Target, a SLAP domain-containing protein from Bacillaceae: MHTLNYQTAWEKQISAKDKALVERKFEETILEEDTVQYTLIRKDRNYKNELLVLVLVHNTTDQDIMYKQKKLCLWHNDTLVAEHIFTLHNLTVKSNSSMPWTFIFPIGTYNLEEKIEIDHIFLRESIERKSEI

Starting binder: SREELEEELEILLTELNNLYQVYAYKYMSIGEDENLSYEEVRERREELNEEFEVEEAEIKERIREVKEELAEL

Modelled complex:
Amino acid sequence: MHTLNYQTAWEKQISAKDKALVERKFEETILEEDTVQYTLIRKDRNYKNELLVLVLVHNTTDQDIMYKQKKLCLWHNDTLVAEHIFTLHNLTVKSNSSMPWTFIFPIGTYNLEEKIEIDHIFLRESIERKSEI
Amino acid sequence: SREELEEELEILLTELNNLYQVYAYKYMSIGEDENLSYEEVRERREELNEEFEVEEAEIKERIREVKEELAEL
């Protein structure tokens, strides 16, 4: 059974309205088998010009997913608009679960116009260390 | 000991990660509040940023110290 899980520190801060939003995004997502998917919820730029991207990370594989030197890429249609290598301590997305998480792209790692709506942006892991299809 | 320092470093990195997640959520949530004026959003974000910078600096300084101690072993 696929579940929606929350990181404890984050769960303590989330409003009821935003929790309902996350739940709705989770329920609306059509999950693909045996893969990792990302559903984008919000984006913003903070005062340091870091790009903040709130997503649901969906793990339908039979293994827990950890982020150790994982390259994530943002696409606007066919254009690469951000990329960064993430090492995230103690983030584990359990097998057959989804979790909200904010990926922070530092200044210099993205080129995305603020006006572009999140519905036209996609996040994907770039896997070029092994031959994968 | 190395083991004690490595354990402390892991705790600190976890705390830093939690700080970033909470900060990022709060920052974005302020911008989504349709009842706030532009000036109210800016003021609340400035307050949040000041609190965040103090907390981040404290954790990062301790991380730096622990890493230096580890490098000397």

All structures and binding changes here are computed predictions, not laboratory measurements.

## Variant 1: L13H

Binder L13, in helix 1, rests against H89 in a target loop. L13H likely leaves complex formation unaffected, so the template (the best design so far) remains the starting sequence. Histidine keeps the H89 contact, suggesting that a polar ring serves here as well as leucine.

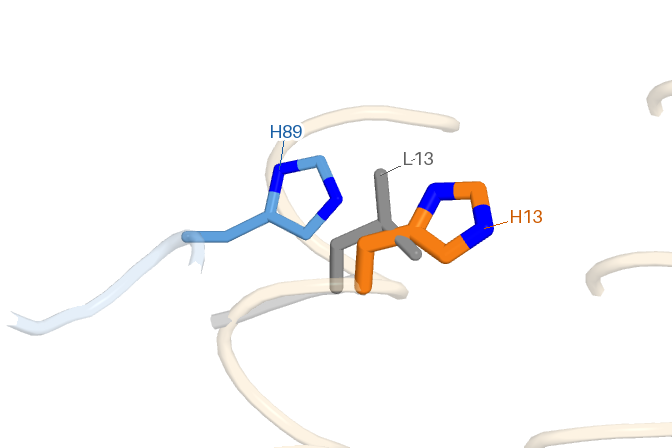
L13H beside target H89, with the old side chain gray, the new one orange and target residues blue. Throughout, dashed lines are the polar contacts of just the one model drawn; a bond that most other predictions lack is treated as absent in the text.

## Variant 2: Q21M/A24V/R45Y

In helix 1, Q21 contacts target W101 and T102 and hydrogen-bonds to the T102 backbone, while A24 touches T102. In helix 2, R45 forms a salt bridge with target D44. Swap in Q21M/A24V/R45Y and the design ends up a much weaker predicted binder. Methionine and valine find hydrophobic partners, including target W10 and I104, but the hydrogen bond and salt bridge disappear. Those polar losses may outweigh the packing, though no mutation is isolated.

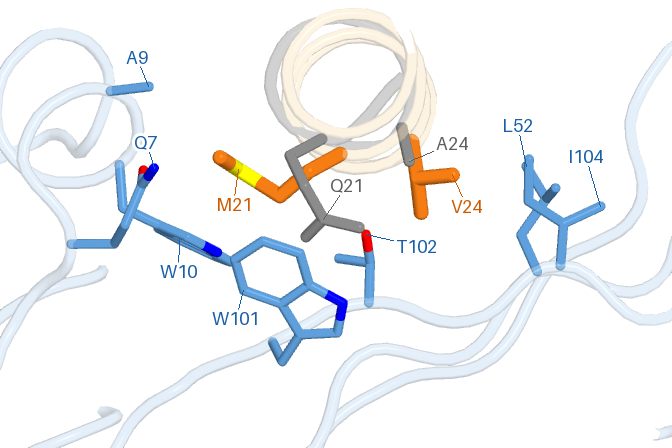
Q21M and A24V with target A9, W10, L52, W101, T102 and I104.

## Variant 3: Q21W

Only Q21, the neighbor of target W101 and T102, changes here. The predicted verdict on Q21W is unchanged binding. Tryptophan lies against target Q7, A9, W10 and W101, hydrogen-bonds to Q7 and has a backbone hydrogen bond with T102. The site evidently has room for bulk, but binder N18 and V22 lose touch with target A9, perhaps offsetting any gain.

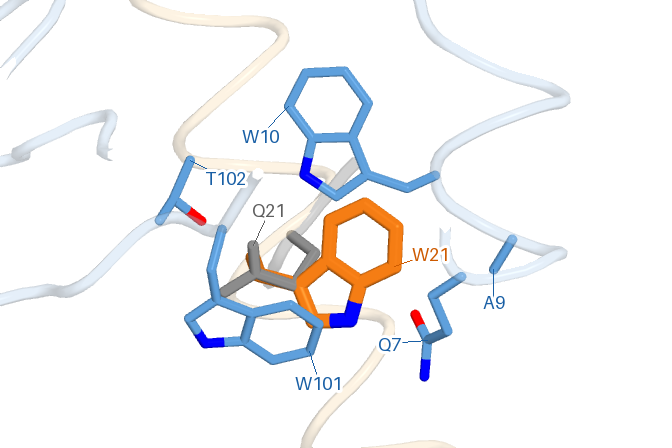
Q21W among target Q7, A9, W10, W101 and T102.

## Variant 4: A24N/Y25Q/R45Y

A24 touches target T102, and R45 pairs with target D44. Y25, in helix 1, nestles among target W10, Q13, I14 and D18, hydrogen-bonding to S15 and D18. A24N/Y25Q/R45Y likely disfavors complex formation strongly. Asparagine bonds to target N46, but glutamine retains only W10 and a bond to the I14 backbone, and the salt bridge is gone. Losing the ring and hydroxyl of Y25 plausibly contributes, alongside the other changes.

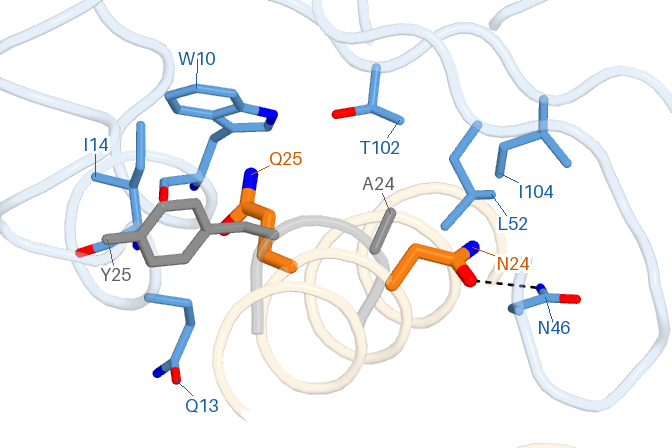
Y25Q and A24N with target W10, Q13, I14, N46, L52 and T102.

## Variant 5: E32I

E32, late in helix 1, leans on R42 in a target strand without forming a salt bridge. Swap in E32I and the design ends up a stronger predicted binder, becoming the new template. Isoleucine keeps the R42 contact, and binder Q21 gains a hydrogen bond to target W10. Arginine's long aliphatic stem may suit a hydrophobic neighbor better than an unpaired carboxylate.

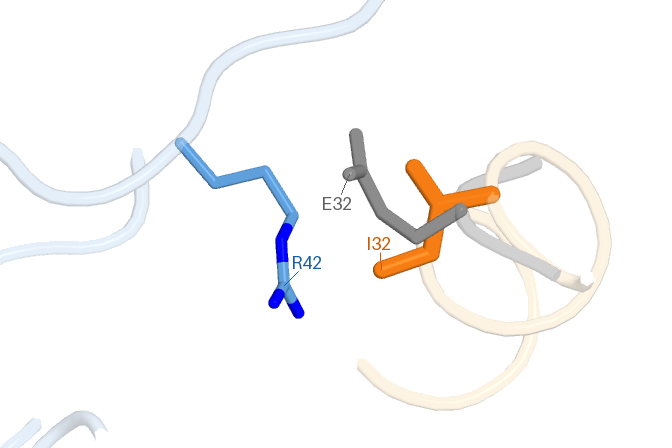
E32I against target R42.

## Variant 6: E53D

E53, in helix 2, lies against Y47 in a target loop and hydrogen-bonds to it. The computed verdict on E53D is unchanged binding, and E53 stays. Aspartate keeps the hydrogen bond and, along with binder E56, forms a salt bridge to target K48. These charge pairs may only compensate for the lost packing against Y47.

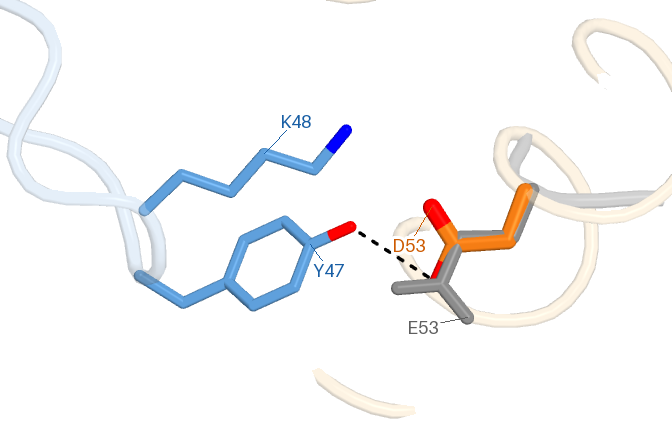
E53D near target Y47 and K48.

## Variant 7: S29K

S29, in helix 1, only grazes target D18 and R42. S29K likely leaves complex formation unaffected. Lysine brushes target S15 and D18 without forming a salt bridge, so its charge probably contributes little.

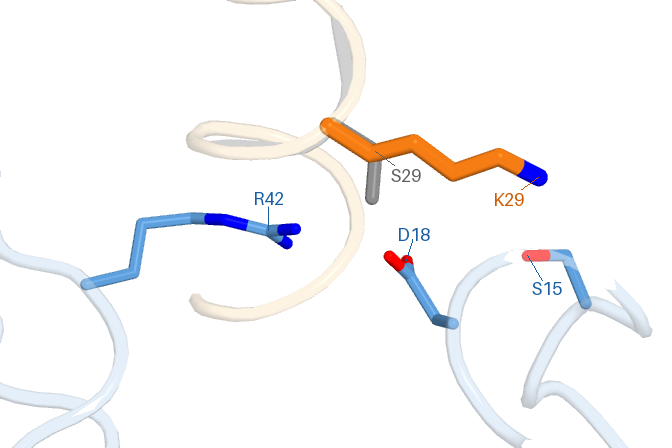
S29K near target S15, D18 and R42.

## Variant 8: E10K

E10, early in helix 1, makes faint contact with target H89. Swap in E10K and the design is predicted to bind just like the template. Lysine finds no lasting partner, and the tolerated charge reversal suggests a peripheral position.

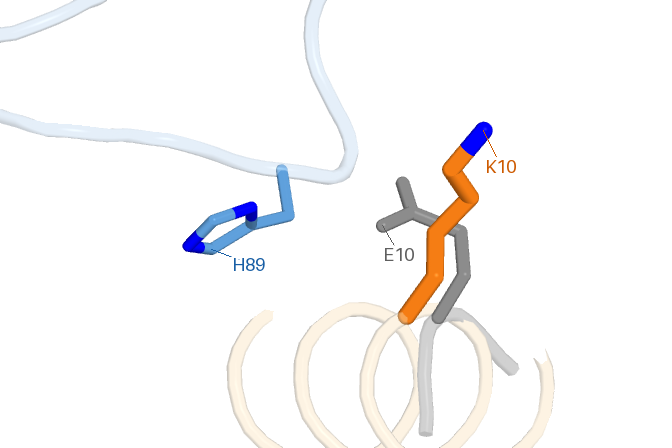
E10K near target H89.

## Variant 9: L13A/Q21E/F52A

L13 touches target H89, Q21 hydrogen-bonds to target W10 and the T102 backbone, and F52 in helix 2 skims target Y47 and K48. The predicted verdict on L13A/Q21E/F52A is reduced binding. Alanine 13 still reaches H89, glutamate keeps its predecessor's hydrogen bonds, and alanine 52 loses touch with the target. The contacts explain little, though burying a charge or trimming two hydrophobic side chains could be costly.

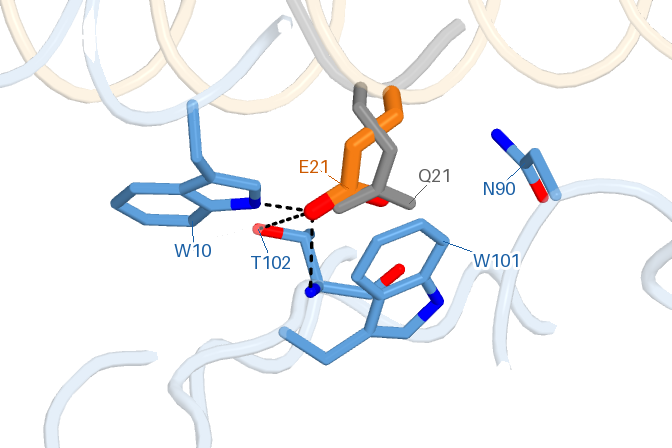
Q21E with target W10, N90, W101 and T102.

## Variant 10: Y27D/S29G/E53L

Y27, in helix 1, covers target N46 and L52. S29 grazes target D18 and R42, and E53 bonds to target Y47. Y27D/S29G/E53L likely disfavors complex formation strongly. Aspartate loses L52 and sits close to the like charge of target D44, while neither glycine nor leucine holds a contact. Repulsion, the lost Y47 bond and a helix loosened by glycine could all contribute.

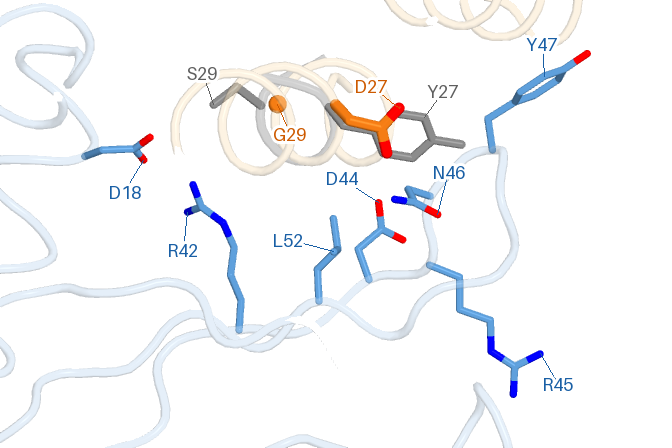
Y27D and S29G with target D18, R42, D44, N46 and L52.

## Variant 11: L13Q/A24W/Y27N

In the template, L13 meets target H89, A24 fits against target L52 and T102, and Y27 covers target N46 and L52. Swap in L13Q/A24W/Y27N and the design ends up a far weaker predicted binder. Glutamine and asparagine make no stable contacts. Tryptophan spreads across target N46, Y47, K48, L52 and I104, while binder N49 loses its contact with Y47 and E53 its hydrogen bond. The large ring may displace helix 2 from that loop, compounding the other losses.

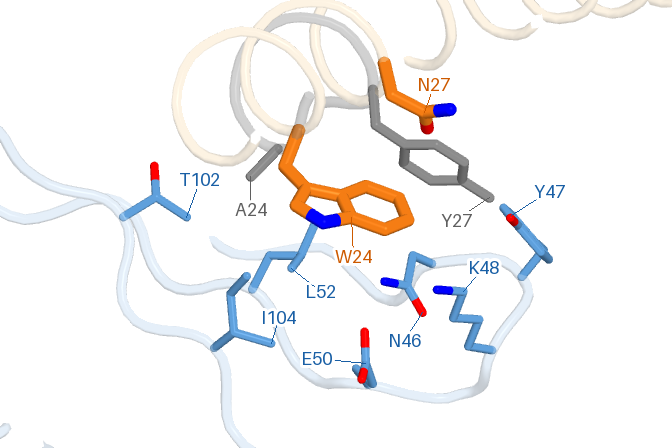
A24W and Y27N with target N46, Y47, K48, L52 and I104.

## Variant 12: Y23W

Y23, in helix 1, lies at the fringe of target N46 and Y47. The modelled verdict on Y23W is unchanged binding. Tryptophan settles against Y47 and binder E56 pairs with target K48, but binder Y27 loses target L52, which may even out the exchange.

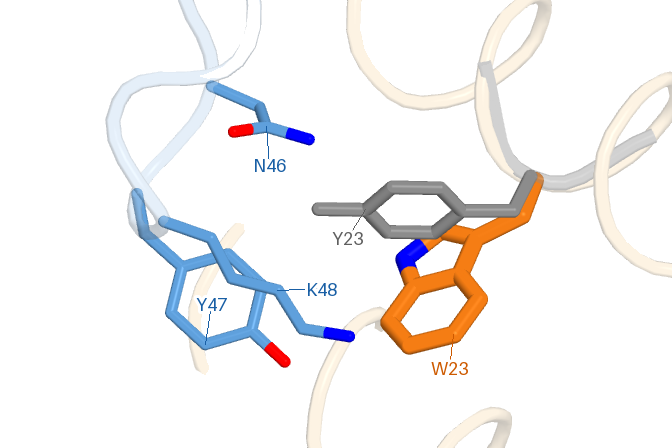
Y23W beside target N46, Y47 and K48.

## Variant 13: Q21D/Y27I/M28P

Q21 bonds to target W10 and T102, and Y27 covers target N46 and L52. M28, in helix 1, reaches across target strand residues R42, K43, D44, L52, L54 and T102. Q21D/Y27I/M28P likely disfavors complex formation severely. No reliable bound arrangement emerges, so new contacts cannot be read. Proline lacks a backbone NH and could distort the helix while removing methionine's broad contact, but the other mutations may share responsibility.

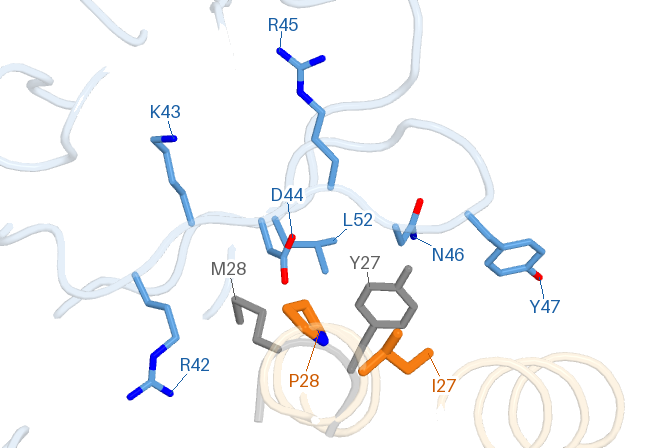
M28P and Y27I, laid onto the template's pose, near target R42, K43, D44, N46 and L52.

## Variant 14: T14V/N17Q/N18D

These helix 1 positions all face target N90. T14 touches it, N17 adds a backbone hydrogen bond, and N18 bonds to both N90 and target Q7 while contacting A9. Swap in T14V/N17Q/N18D and the design ends up a stronger predicted binder, replacing the template. Valine shifts onto target H89, and aspartate preserves the contacts of N18. Glutamine lies along target L88, H89 and N90 and hydrogen-bonds to the backbone of T87, H89 and N90. Its extra reach is an attractive explanation, although it is not tested alone.

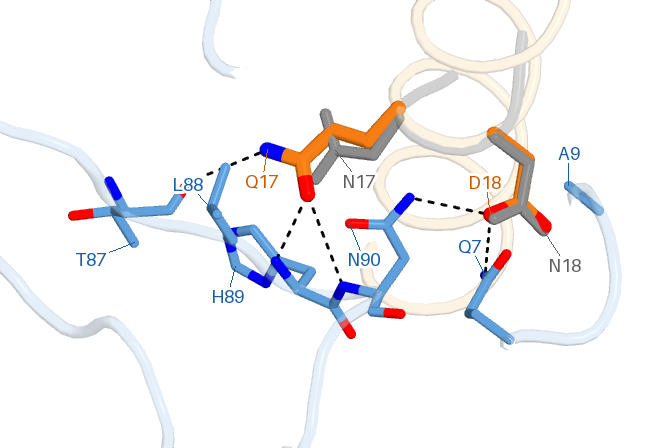
N17Q and N18D with target Q7, A9, T87, L88, H89 and N90.

## Variant 15: E10L

In this template, E10 hydrogen-bonds to target H89. The predicted verdict on E10L is unchanged binding. Leucine trades the bond for nonpolar contact with H89, and neither interaction seems to matter much.

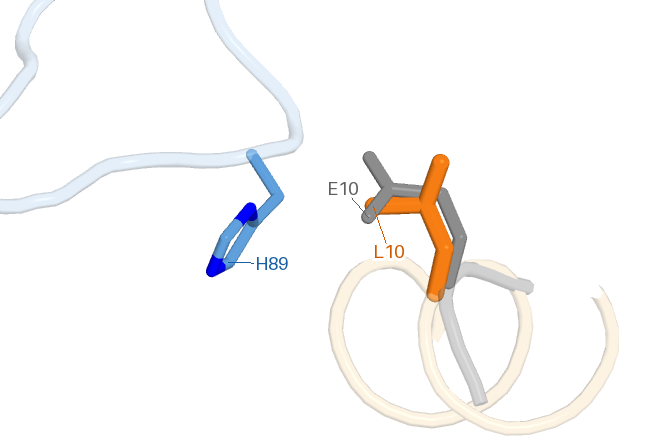
E10L beside target H89.

## Variant 16: S29K

S29 still only grazes target D18 and R42. In this background, S29K likely leaves complex formation unaffected. Lysine now hydrogen-bonds to target S15, but a flexible side chain at the rim probably gains little from such a bond.

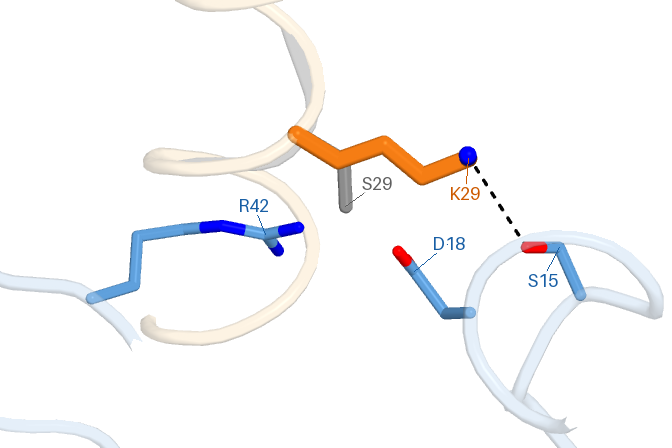
S29K with target S15, D18 and R42.

## Variant 17: F52Y

F52 skims target Y47 and K48 from helix 2. Swap in F52Y and the design is expected to bind just like the template. Tyrosine stays equally peripheral, its hydroxyl apparently finding no target partner.

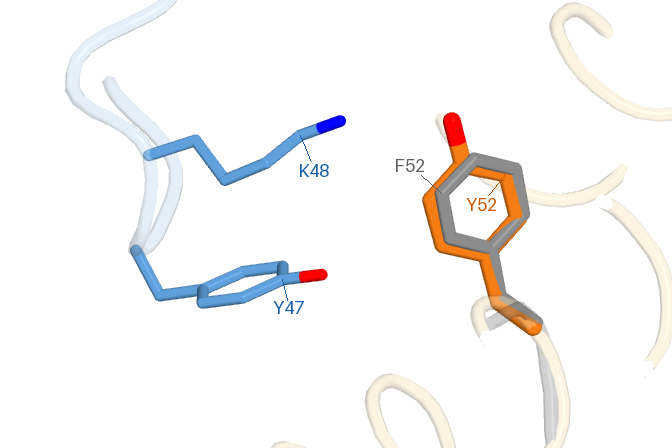
F52Y near target Y47 and K48.

## Variant 18: E10K

This mutation replaces E10 now that it hydrogen-bonds to target H89. The computed verdict on E10K is unchanged binding. Lysine makes no persistent contact, which supports the idea that the bond is dispensable.

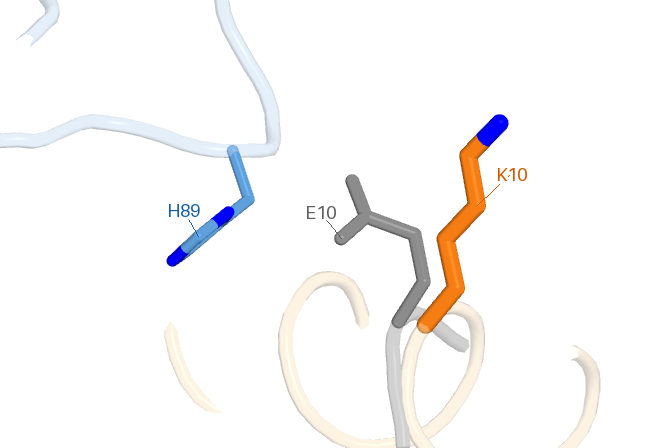
E10K in the current template, near target H89.

## Variant 19: E56S

E56, in helix 2, is only loosely in touch with target K48. E56S likely leaves complex formation unaffected. Serine loses that contact, while binder Y20 gains hydrogen bonds to target K48 and E50 and touches I104. Either Y20 compensates or the acid contributes little.

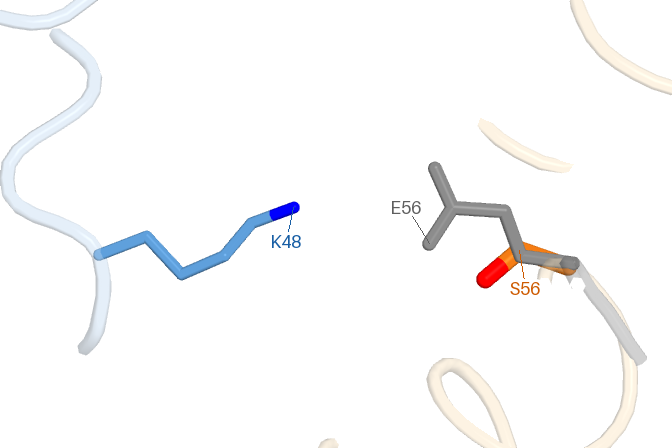
E56S near target K48.

## What the predictions favor

The best design is variant 14, carrying T14V/N17Q/N18D/E32I, with a confidently modelled interface and far better predicted binding than the start.

Final binder: SREELEEELEILLVELQDLYQVYAYKYMSIGIDENLSYEEVRERREELNEEFEVEEAEIKERIREVKEELAEL

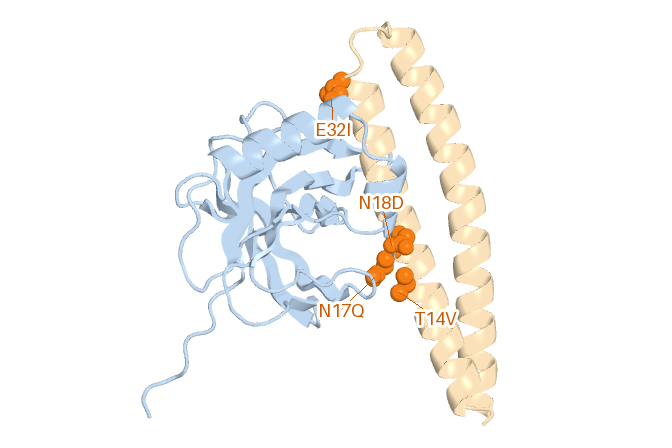
The final complex, with the target pale blue, the binder pale orange and side chains that differ from the start as orange spheres.

Helix 1 carries most of the interface. At one end, the predictions favor V14, Q17 and D18 as a set: a small hydrophobic group against target H89, an amide long enough to reach the T87–N90 backbone, and a hydrogen-bond acceptor for target Q7 and N90. At the other end, they favor hydrophobic I32 against target R42, the only gain traced to a single mutation.

In between, they favor glutamine or tryptophan at binder position 21, beside target W10 and T102, and a small residue at 24. Y25 supplies a ring and hydroxyl to the target patch from W10 to D18, Y27 supplies a ring over target N46, and M28 lays a flexible hydrophobic chain across the strands. From helix 2, R45 pairs with target D44, and an acid at 53 bonds to target Y47. Support for keeping 24, 25, 27, 28 and 45 comes from contacts and combined mutations, so their individual weights remain uncertain.

The predictions argue against stripping these side chains, crowding position 24, placing an acid near target D44, or putting proline or glycine into helix 1. Binder positions 10, 13, 23, 29, 52 and 56 tolerate the single mutations tried, but extra contacts there bring no predicted gain.